An exposed patch of aromatic side chains ringed by charges poses a double chemical problem: a binder must cover the nonpolar surface while accommodating polar neighbours that are otherwise well solvated. Here the patch belongs to an acylphosphatase from Gemmatimonadota, and the binder is a helical miniprotein of 69 residues. All structures and binding effects described below are computed, not measured.

Target sequence, possibly a single domain: MESIHIEIRGRVQGVGFRWFVVEKAEELSLAGWVRNTSHGSVEIAAAGQRDALERFEAAMKPGPRGARVEEVRRLAAITPDSLPARFEIVR

Starting binder: SEEELRKKKESEDLFYIAAKVVELYEEGNFELGDRFLRKLKEKFKESGLKSAVVERMLEYVEKKKEENQ

This is the structural model for those sequences.
């Protein structure tokens, strides 16, 4: 079990990005969470199999209709076991 | 296939409307949010599609609505 902790920058809030992330995470059987930050970005923490995480991260670049992803930035590591088993939207 | 494309377009339309409802409720625009919510429910029922993510979005919106009463 591995994890990723990333911030997605661009035109990514107000376009259904959080729910797009939930959909992809559920398709890939990932644990974790997603949230809108106060700075206009989307922050994601996800855990699962390495190949699933790679596919998940690749899916973030196109995003949903109306999004424009300009940067995907790595954040501090998170322990996989600390993440919600059912992928969820948090505050 | 033509059927697959039609279902994909319908699913994307449902997701788009649901995303607008969520945004409007989070902004506190409940009047417009309620209009789009009604449209979403009608379109979802008419489509016959099953969308777990749209169902979760509907649950989220209903909970948000209850929290604001």
């Amino acid at each position: 079990m591995e994890s990723i902790h990333i911030e997605i920058r661009g035109r990514v809030q107000g376009v259904g990005f959080r729910w797009f992330v939930v959909e992809k995470a559920e398709e890939l059987s990932l644990a974790g969470w997603v949230r809108n930050t106060s700075h206009g970005s989307v922050e994601i923490a996800a855990a699962g199999q390495r190949d699933a995480l790679e596919r998940f991260e690749a899916a973030m670049k196109p995003g949903p209709r109306g999004a424009r992803v300009e940067e995907v930035r790595r954040l501090a590591a998170i322990t996989p076991d600390s993440l919600p088993a059912r992928f969820e939207i948090v505050r | 296939s033509e059927e697959e494309l039609r279902k994909k377009k319908e699913s994307e339309d449902l997701f788009y409307i649901a995303a607008k409802v969520v945004e409007l409720y989070e902004e506190g625009n409940f009047e417009l949010g309620d209009r789009f919510l009604r449209k979403l429910k009608e379109k979802f029922k008419e489509s016959g599609l099953k969308s777990a993510v749209v169902e979760r979005m509907l649950e989220y919106v209903e909970k948000k609505k209850e929290e604001n009463q």

The site comprises a target helix bearing R18, W19, F20, V22, E23 and E26, flanked by loops that include G14, G16, R65, R86, F87 and I89. The binder approaches with helices 1 and 3. Each trial modifies the running best and is compared with it.

## Trial 1: V53I

The binder carrying V53I is predicted to outperform the starting design. In helix 3, valine lies against target W19 and E23, whereas isoleucine lies against target V22 and E23. Binder Y16 also gains a hydrogen bond to the target R65 backbone. The extra carbon plausibly extends the nonpolar contact along the target helix. This variant becomes the running best.

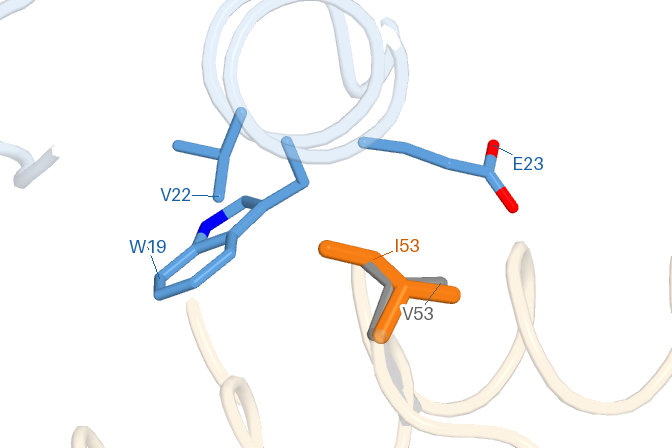
V53I near target W19, V22 and E23, with the old side chain gray, the new one orange and target residues blue. Each close-up shows one of several predicted models, with close polar atoms joined by dashes; the description keeps to bonds found in a majority of the models.

## Trial 2: I53H, R56N, E59Q

These helix 3 replacements together signal a large loss of predicted affinity. No reliable complex is modelled. They remove the I53 packing and binder R56, which rests on target W19, pairs with target E26 and hydrogen-bonds to the target F87 backbone. Binder E59 has no stable contact to lose. The individual effects cannot be separated.

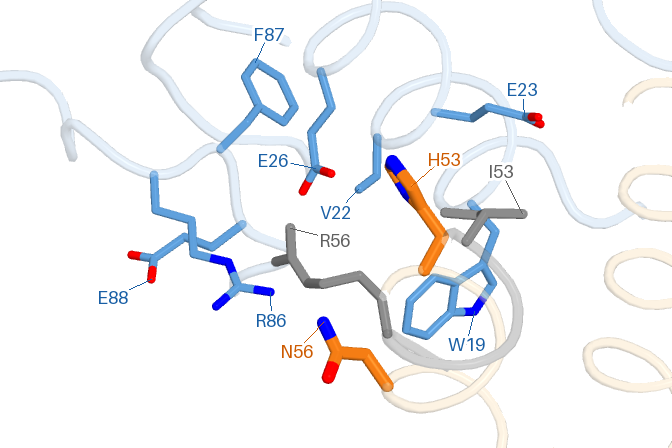
I53H and R56N near target W19, V22, E23, E26, R86 and F87.

## Trial 3: F15Y

For F15Y, the predicted verdict is much worse. Like phenylalanine, tyrosine in helix 1 packs against target W19 and F20, and it adds hydrogen bonds to the backbone of target G16 and F20. Binder V22 also settles against target W19. These gains do not explain the loss, although stripping water from the hydroxyl may cost more than its bonds return.

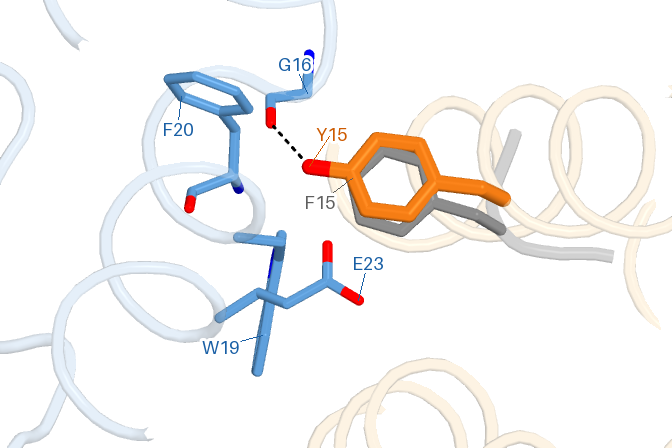
F15Y near target G16, W19, F20 and E23.

## Trial 4: M57E

With M57E, the binder is expected to bind far more weakly than the running best. Methionine in helix 3 lies against target W19, while the glutamate variant yields no dependable arrangement. A carboxylate is probably a poor substitute for a flexible, nonpolar chain beside the indole ring.

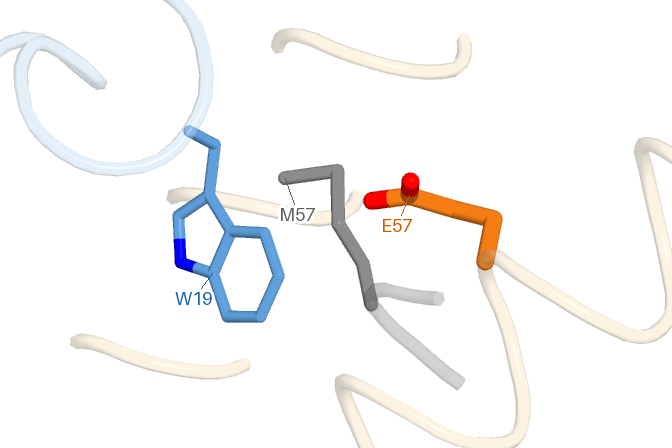
M57E beside target W19, with the variant superimposed on the earlier design's position.

## Trial 5: Y16N, E42K, K43R

This combination signals little change in predicted affinity. Binder Y16, in helix 1, packs against target R65 and hydrogen-bonds to its backbone, whereas asparagine only grazes it. The helix 2 positions make no lasting target contact before or after. The tyrosine appears dispensable, unless the other replacements compensate. None is retained.

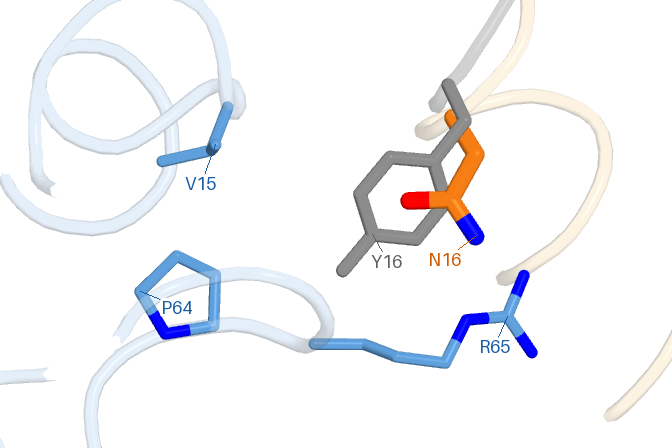
Y16N near target V15, P64 and R65.

## Trial 6: E12D, V22L, I53R

For E12D, V22L and I53R together, the computed result is much worse. The binder cannot be placed with confidence. The replacements shorten the helix 1 acid that pairs with target R65, enlarge a side chain that skims target R18 and W19, and put a charge where I53 meets target V22 and E23. Any of these could contribute.

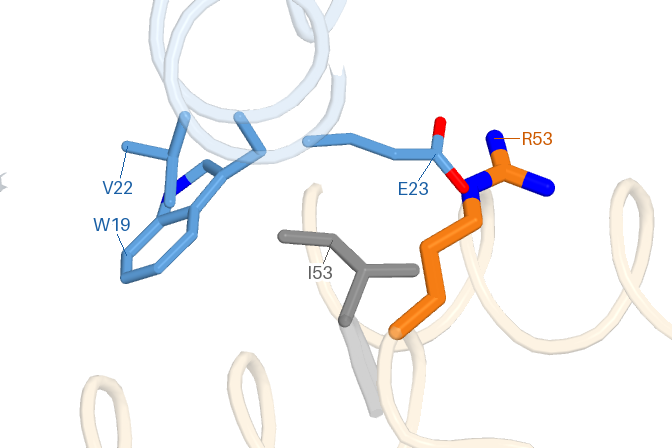
I53R near target W19, V22 and E23, with the variant superimposed on the earlier design's position.

## Trial 7: F15G

The F15G binder is predicted to fall far short of the running best. No credible complex emerges. Glycine removes the ring that covers target W19 and F20 and may also loosen helix 1, so both packing and helix stability could suffer.

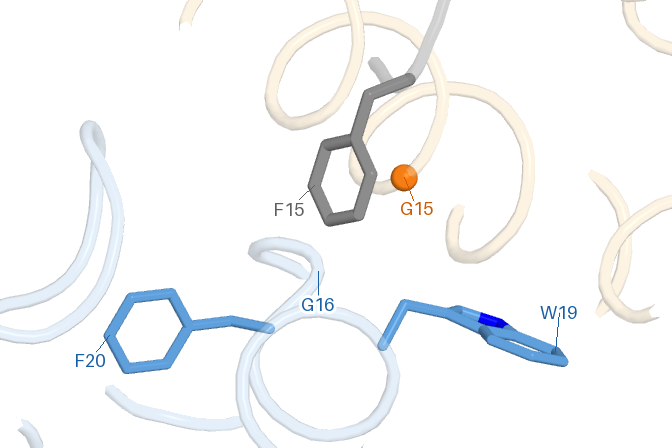
F15G near target G16, W19 and F20.

## Trial 8: V22I, M57F

V22I with M57F points to a large drop in predicted affinity. The binding arrangement becomes uncertain. Binder V22 lightly brushes target R18 and W19, and binder M57 packs against that same tryptophan. Enlarging both may crowd the indole, but neither replacement is isolated.

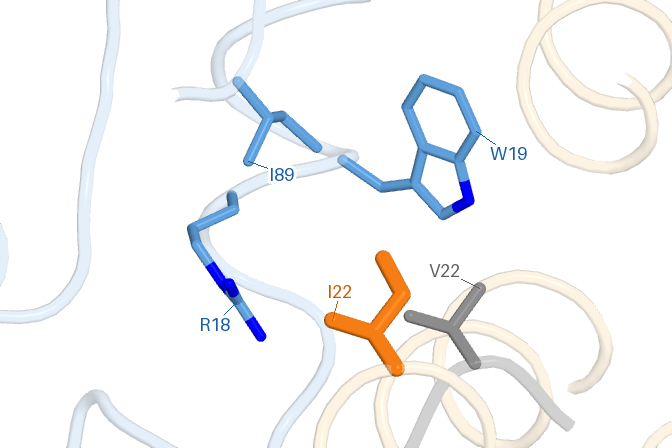
V22I near target R18, W19 and I89.

## Trial 9: F15L

For F15L, the prediction is much worse. Leucine loses the packing against target W19 and F20 and only skims target E23. Binder Y16 loses its hydrogen bond to the target R65 backbone, although binder V22 gains contact with target W19. Hydrophobicity alone seems insufficient here, and the flat ring's shape probably matters.

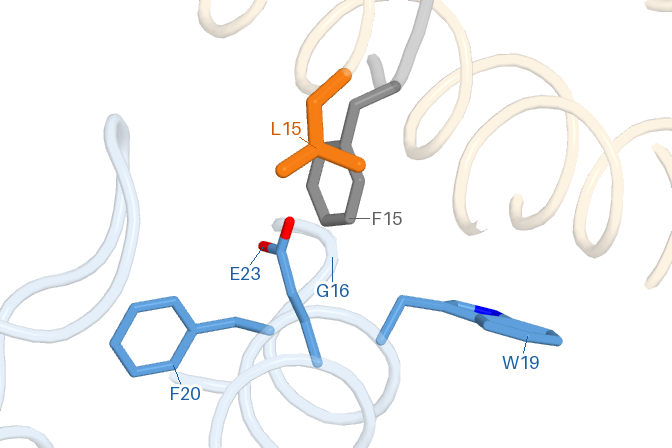
F15L near target G16, W19, F20 and E23.

## Trial 10: E26L

The binder carrying E26L is modelled as binding far less well than the running best. Glutamate in helix 1 forms a salt bridge with target R18, which leucine merely brushes. The likely cost is that the guanidinium group loses its countercharge.

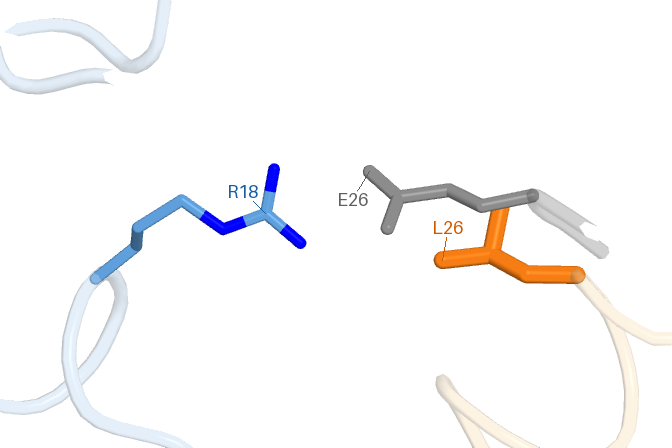
Binder E26L beside target R18.

## Trial 11: E12Q

E12Q signals a loss of predicted affinity. The helix 1 glutamate pairs with target R65, whereas glutamine holds no persistent contact. Because the two side chains are similar in size, the result suggests that the negative charge matters.

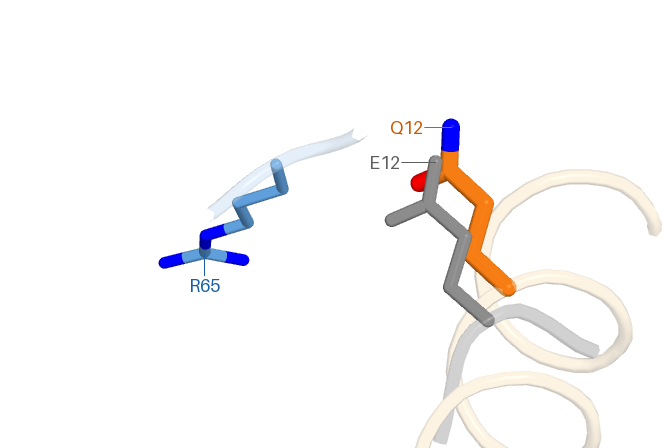
E12Q beside target R65.

## Trial 12: E26Q

For E26Q, the computed verdict is much worse. The salt bridge to target R18 dwindles to a glancing contact. At target R65, binder D13 gains a salt bridge while binder Y16 loses its backbone hydrogen bond. Since neither leucine nor glutamine substitutes for binder E26, its charge appears to be the important feature.

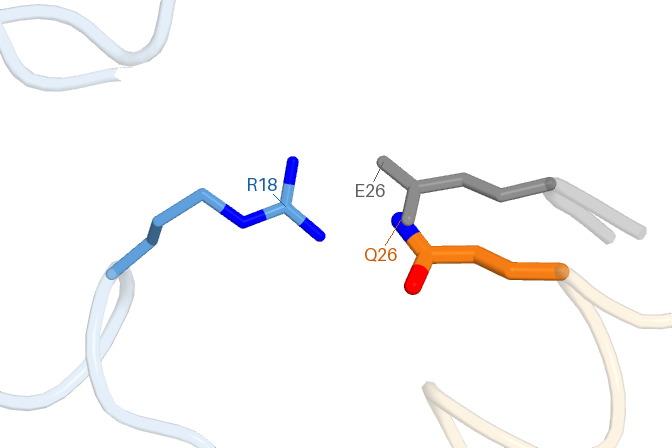
Binder E26Q beside target R18.

## Trial 13: Y16T

With Y16T, the binder is predicted to roughly match the running best. Threonine gives up the ring's packing but still hydrogen-bonds to target R65. Binder D13 gains a salt bridge to that arginine and binder F15 meets target G16, while binder R56 loses its bond to the target F87 backbone. These changes may offset one another. Y16 is kept.

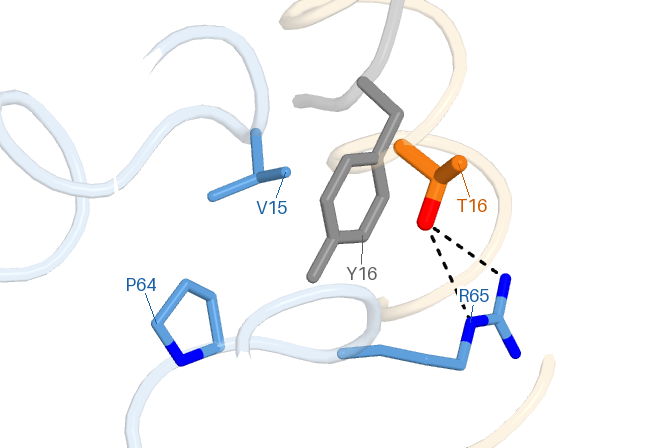
Y16T near target V15, P64 and R65.

## Trial 14: F15Y, Y16N

This pair indicates a large loss of predicted affinity. Binder Y15 hydrogen-bonds to the backbone of target G16 and F20 and packs against target W19, but no longer against F20. Binder N16 loses steady contact with target R65. F15Y is the likelier cause, since it is strongly unfavorable alone and Y16N is tolerated in trial 5.

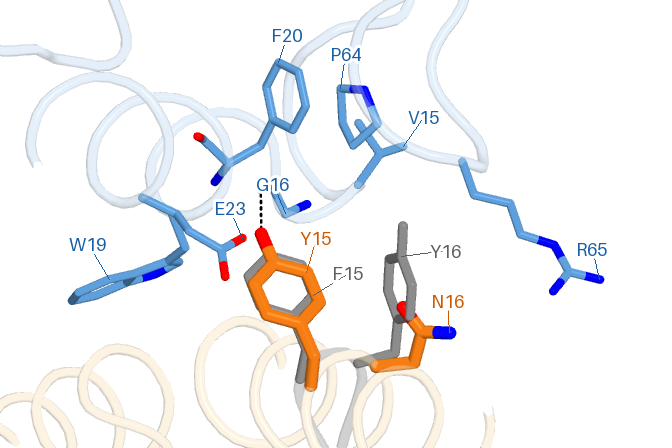
F15Y and Y16N near target G16, W19, F20, P64 and R65.

## Trial 15: V22A, I53L, R56L

For V22A, I53L and R56L together, the predicted result is much worse. No trustworthy complex is obtained. The replacements shrink a side chain near target W19, shift the branching of another against target V22 and E23, and remove the arginine's bonds to target E26 and F87. Loss of binder R56 is shared with trial 2, but neither trial isolates it.

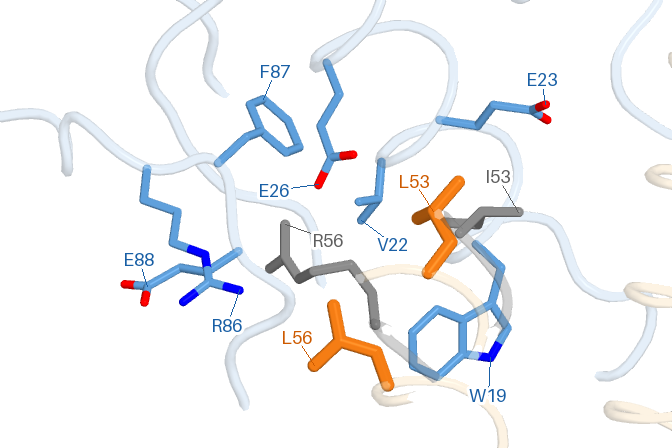
R56L and I53L near target W19, V22, E23, E26, R86 and F87.

## Trial 16: D13K

The D13K binder is predicted to outperform the running best. Neither side chain at this helix 1 position makes a sustained target contact, although binder V22 now packs against target W19. The charge reversal may act indirectly, perhaps by easing repulsion with neighbouring binder acids, but the contacts do not establish a cause. D13K is carried forward.

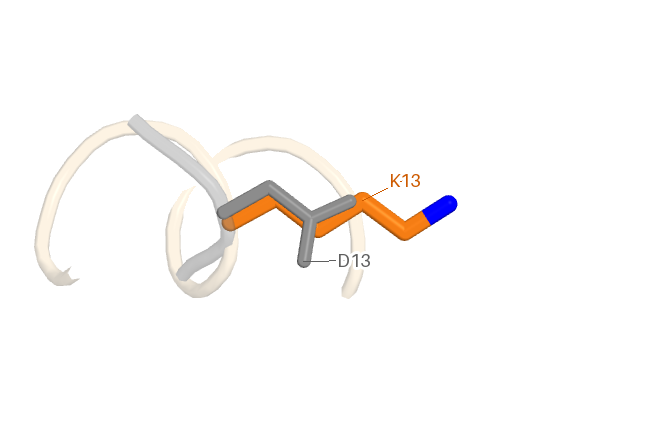
D13K, with no target residue close enough to be drawn.

## Trial 17: F15Y

F15Y, now alongside K13, signals a large loss of predicted affinity. Tyrosine again bonds to the backbone of target G16 and F20, and it retains packing against target W19 but not F20. The recurring penalty suggests that this position accommodates a hydroxyl poorly, even when hydrogen-bond partners are available.

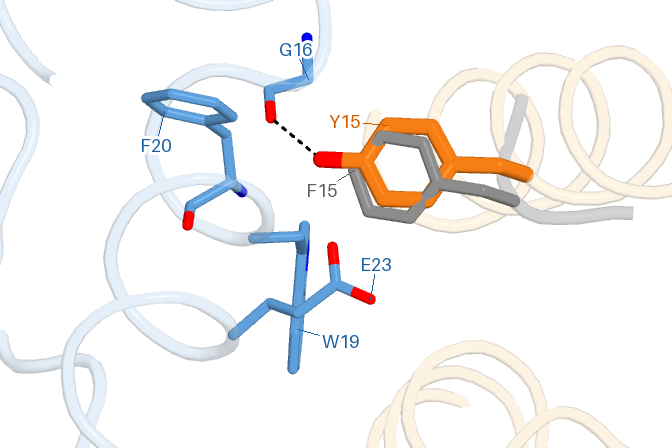
F15Y near target G16, W19, F20 and E23.

## Trial 18: V22S, A52R

For V22S with A52R, the computed verdict is better. Serine in helix 1 keeps valine's packing against target W19 and adds a hydrogen bond to it. Arginine in helix 3 grazes target E26, where alanine makes no lasting contact, and binder Y60 gains packing against target I89. The new hydrogen bond and the added positive charge could each help. Both replacements enter the running best.

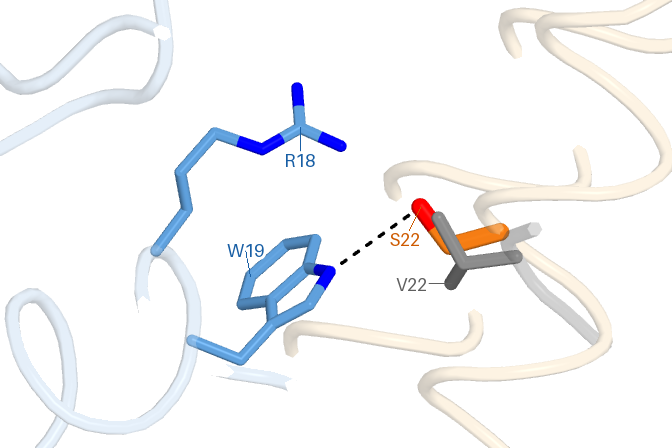
Binder V22S near target R18 and W19.

## Trial 19: A18G, R38K, L58I

The binder carrying these replacements is predicted to bind better than the running best. The positions lie in helices 1, 2 and 3, respectively, and none steadily contacts the target before or after. Binder I53 gains packing against target W19, while binder R56 loses packing against target V22. A small shift between the helices is possible, but no single replacement can be credited. All are retained.

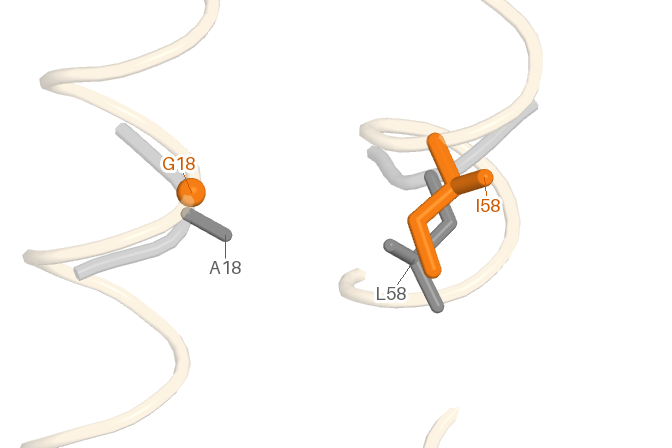
A18G and L58I, with no target residue close enough to be drawn.

## Final design and site preferences

The overall best is the trial 19 design, which carries D13K, A18G, V22S, R38K, A52R, V53I and L58I. It has a confidently modelled interface and is predicted to bind far better than the starting design.

Final binder: SEEELRKKKESEKLFYIGAKVSELYEEGNFELGDRFLKKLKEKFKESGLKSRIVERMIEYVEKKKEENQ

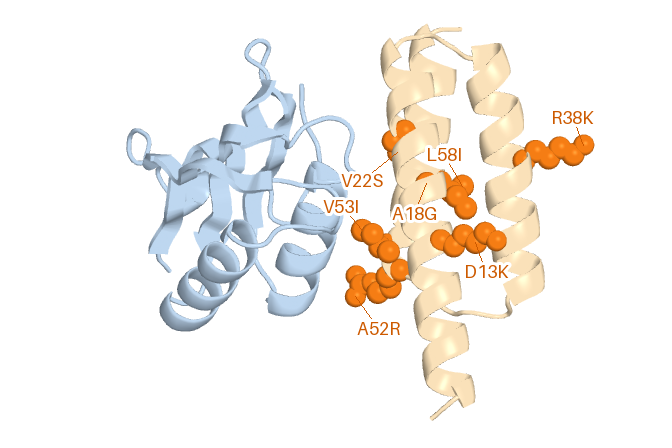
The final complex, with the target pale blue, the binder pale orange and side chains that differ from the start shown as orange spheres.

The predictions favor a largely nonpolar surround for target W19, supplied by binder F15, I53, M57 and Y60. Phenylalanine at position 15, which also covers target F20, is preferred to every alternative tried. Isoleucine is preferred to valine at position 53, and methionine suits position 57. A small hydrogen-bonding serine fits at binder position 22, although its benefit is not separated from that of R52.

Around this core, the predictions favor complementary charges. Binder E26 pairs with target R18 and, with a smaller penalty for its loss, binder E12 pairs with target R65. Binder R56 links target E26 and the F87 backbone, though its importance is inferred only from combined replacements. It sits near the like-charged target R86, which pairs with binder E59 in the final model. Binder position 16 appears tolerant of smaller polar side chains.

The predictions disfavor neutralizing binder E12 or E26, placing an acid at position 57, and making position 15 smaller or adding a hydroxyl to its ring, even when that hydroxyl forms new hydrogen bonds.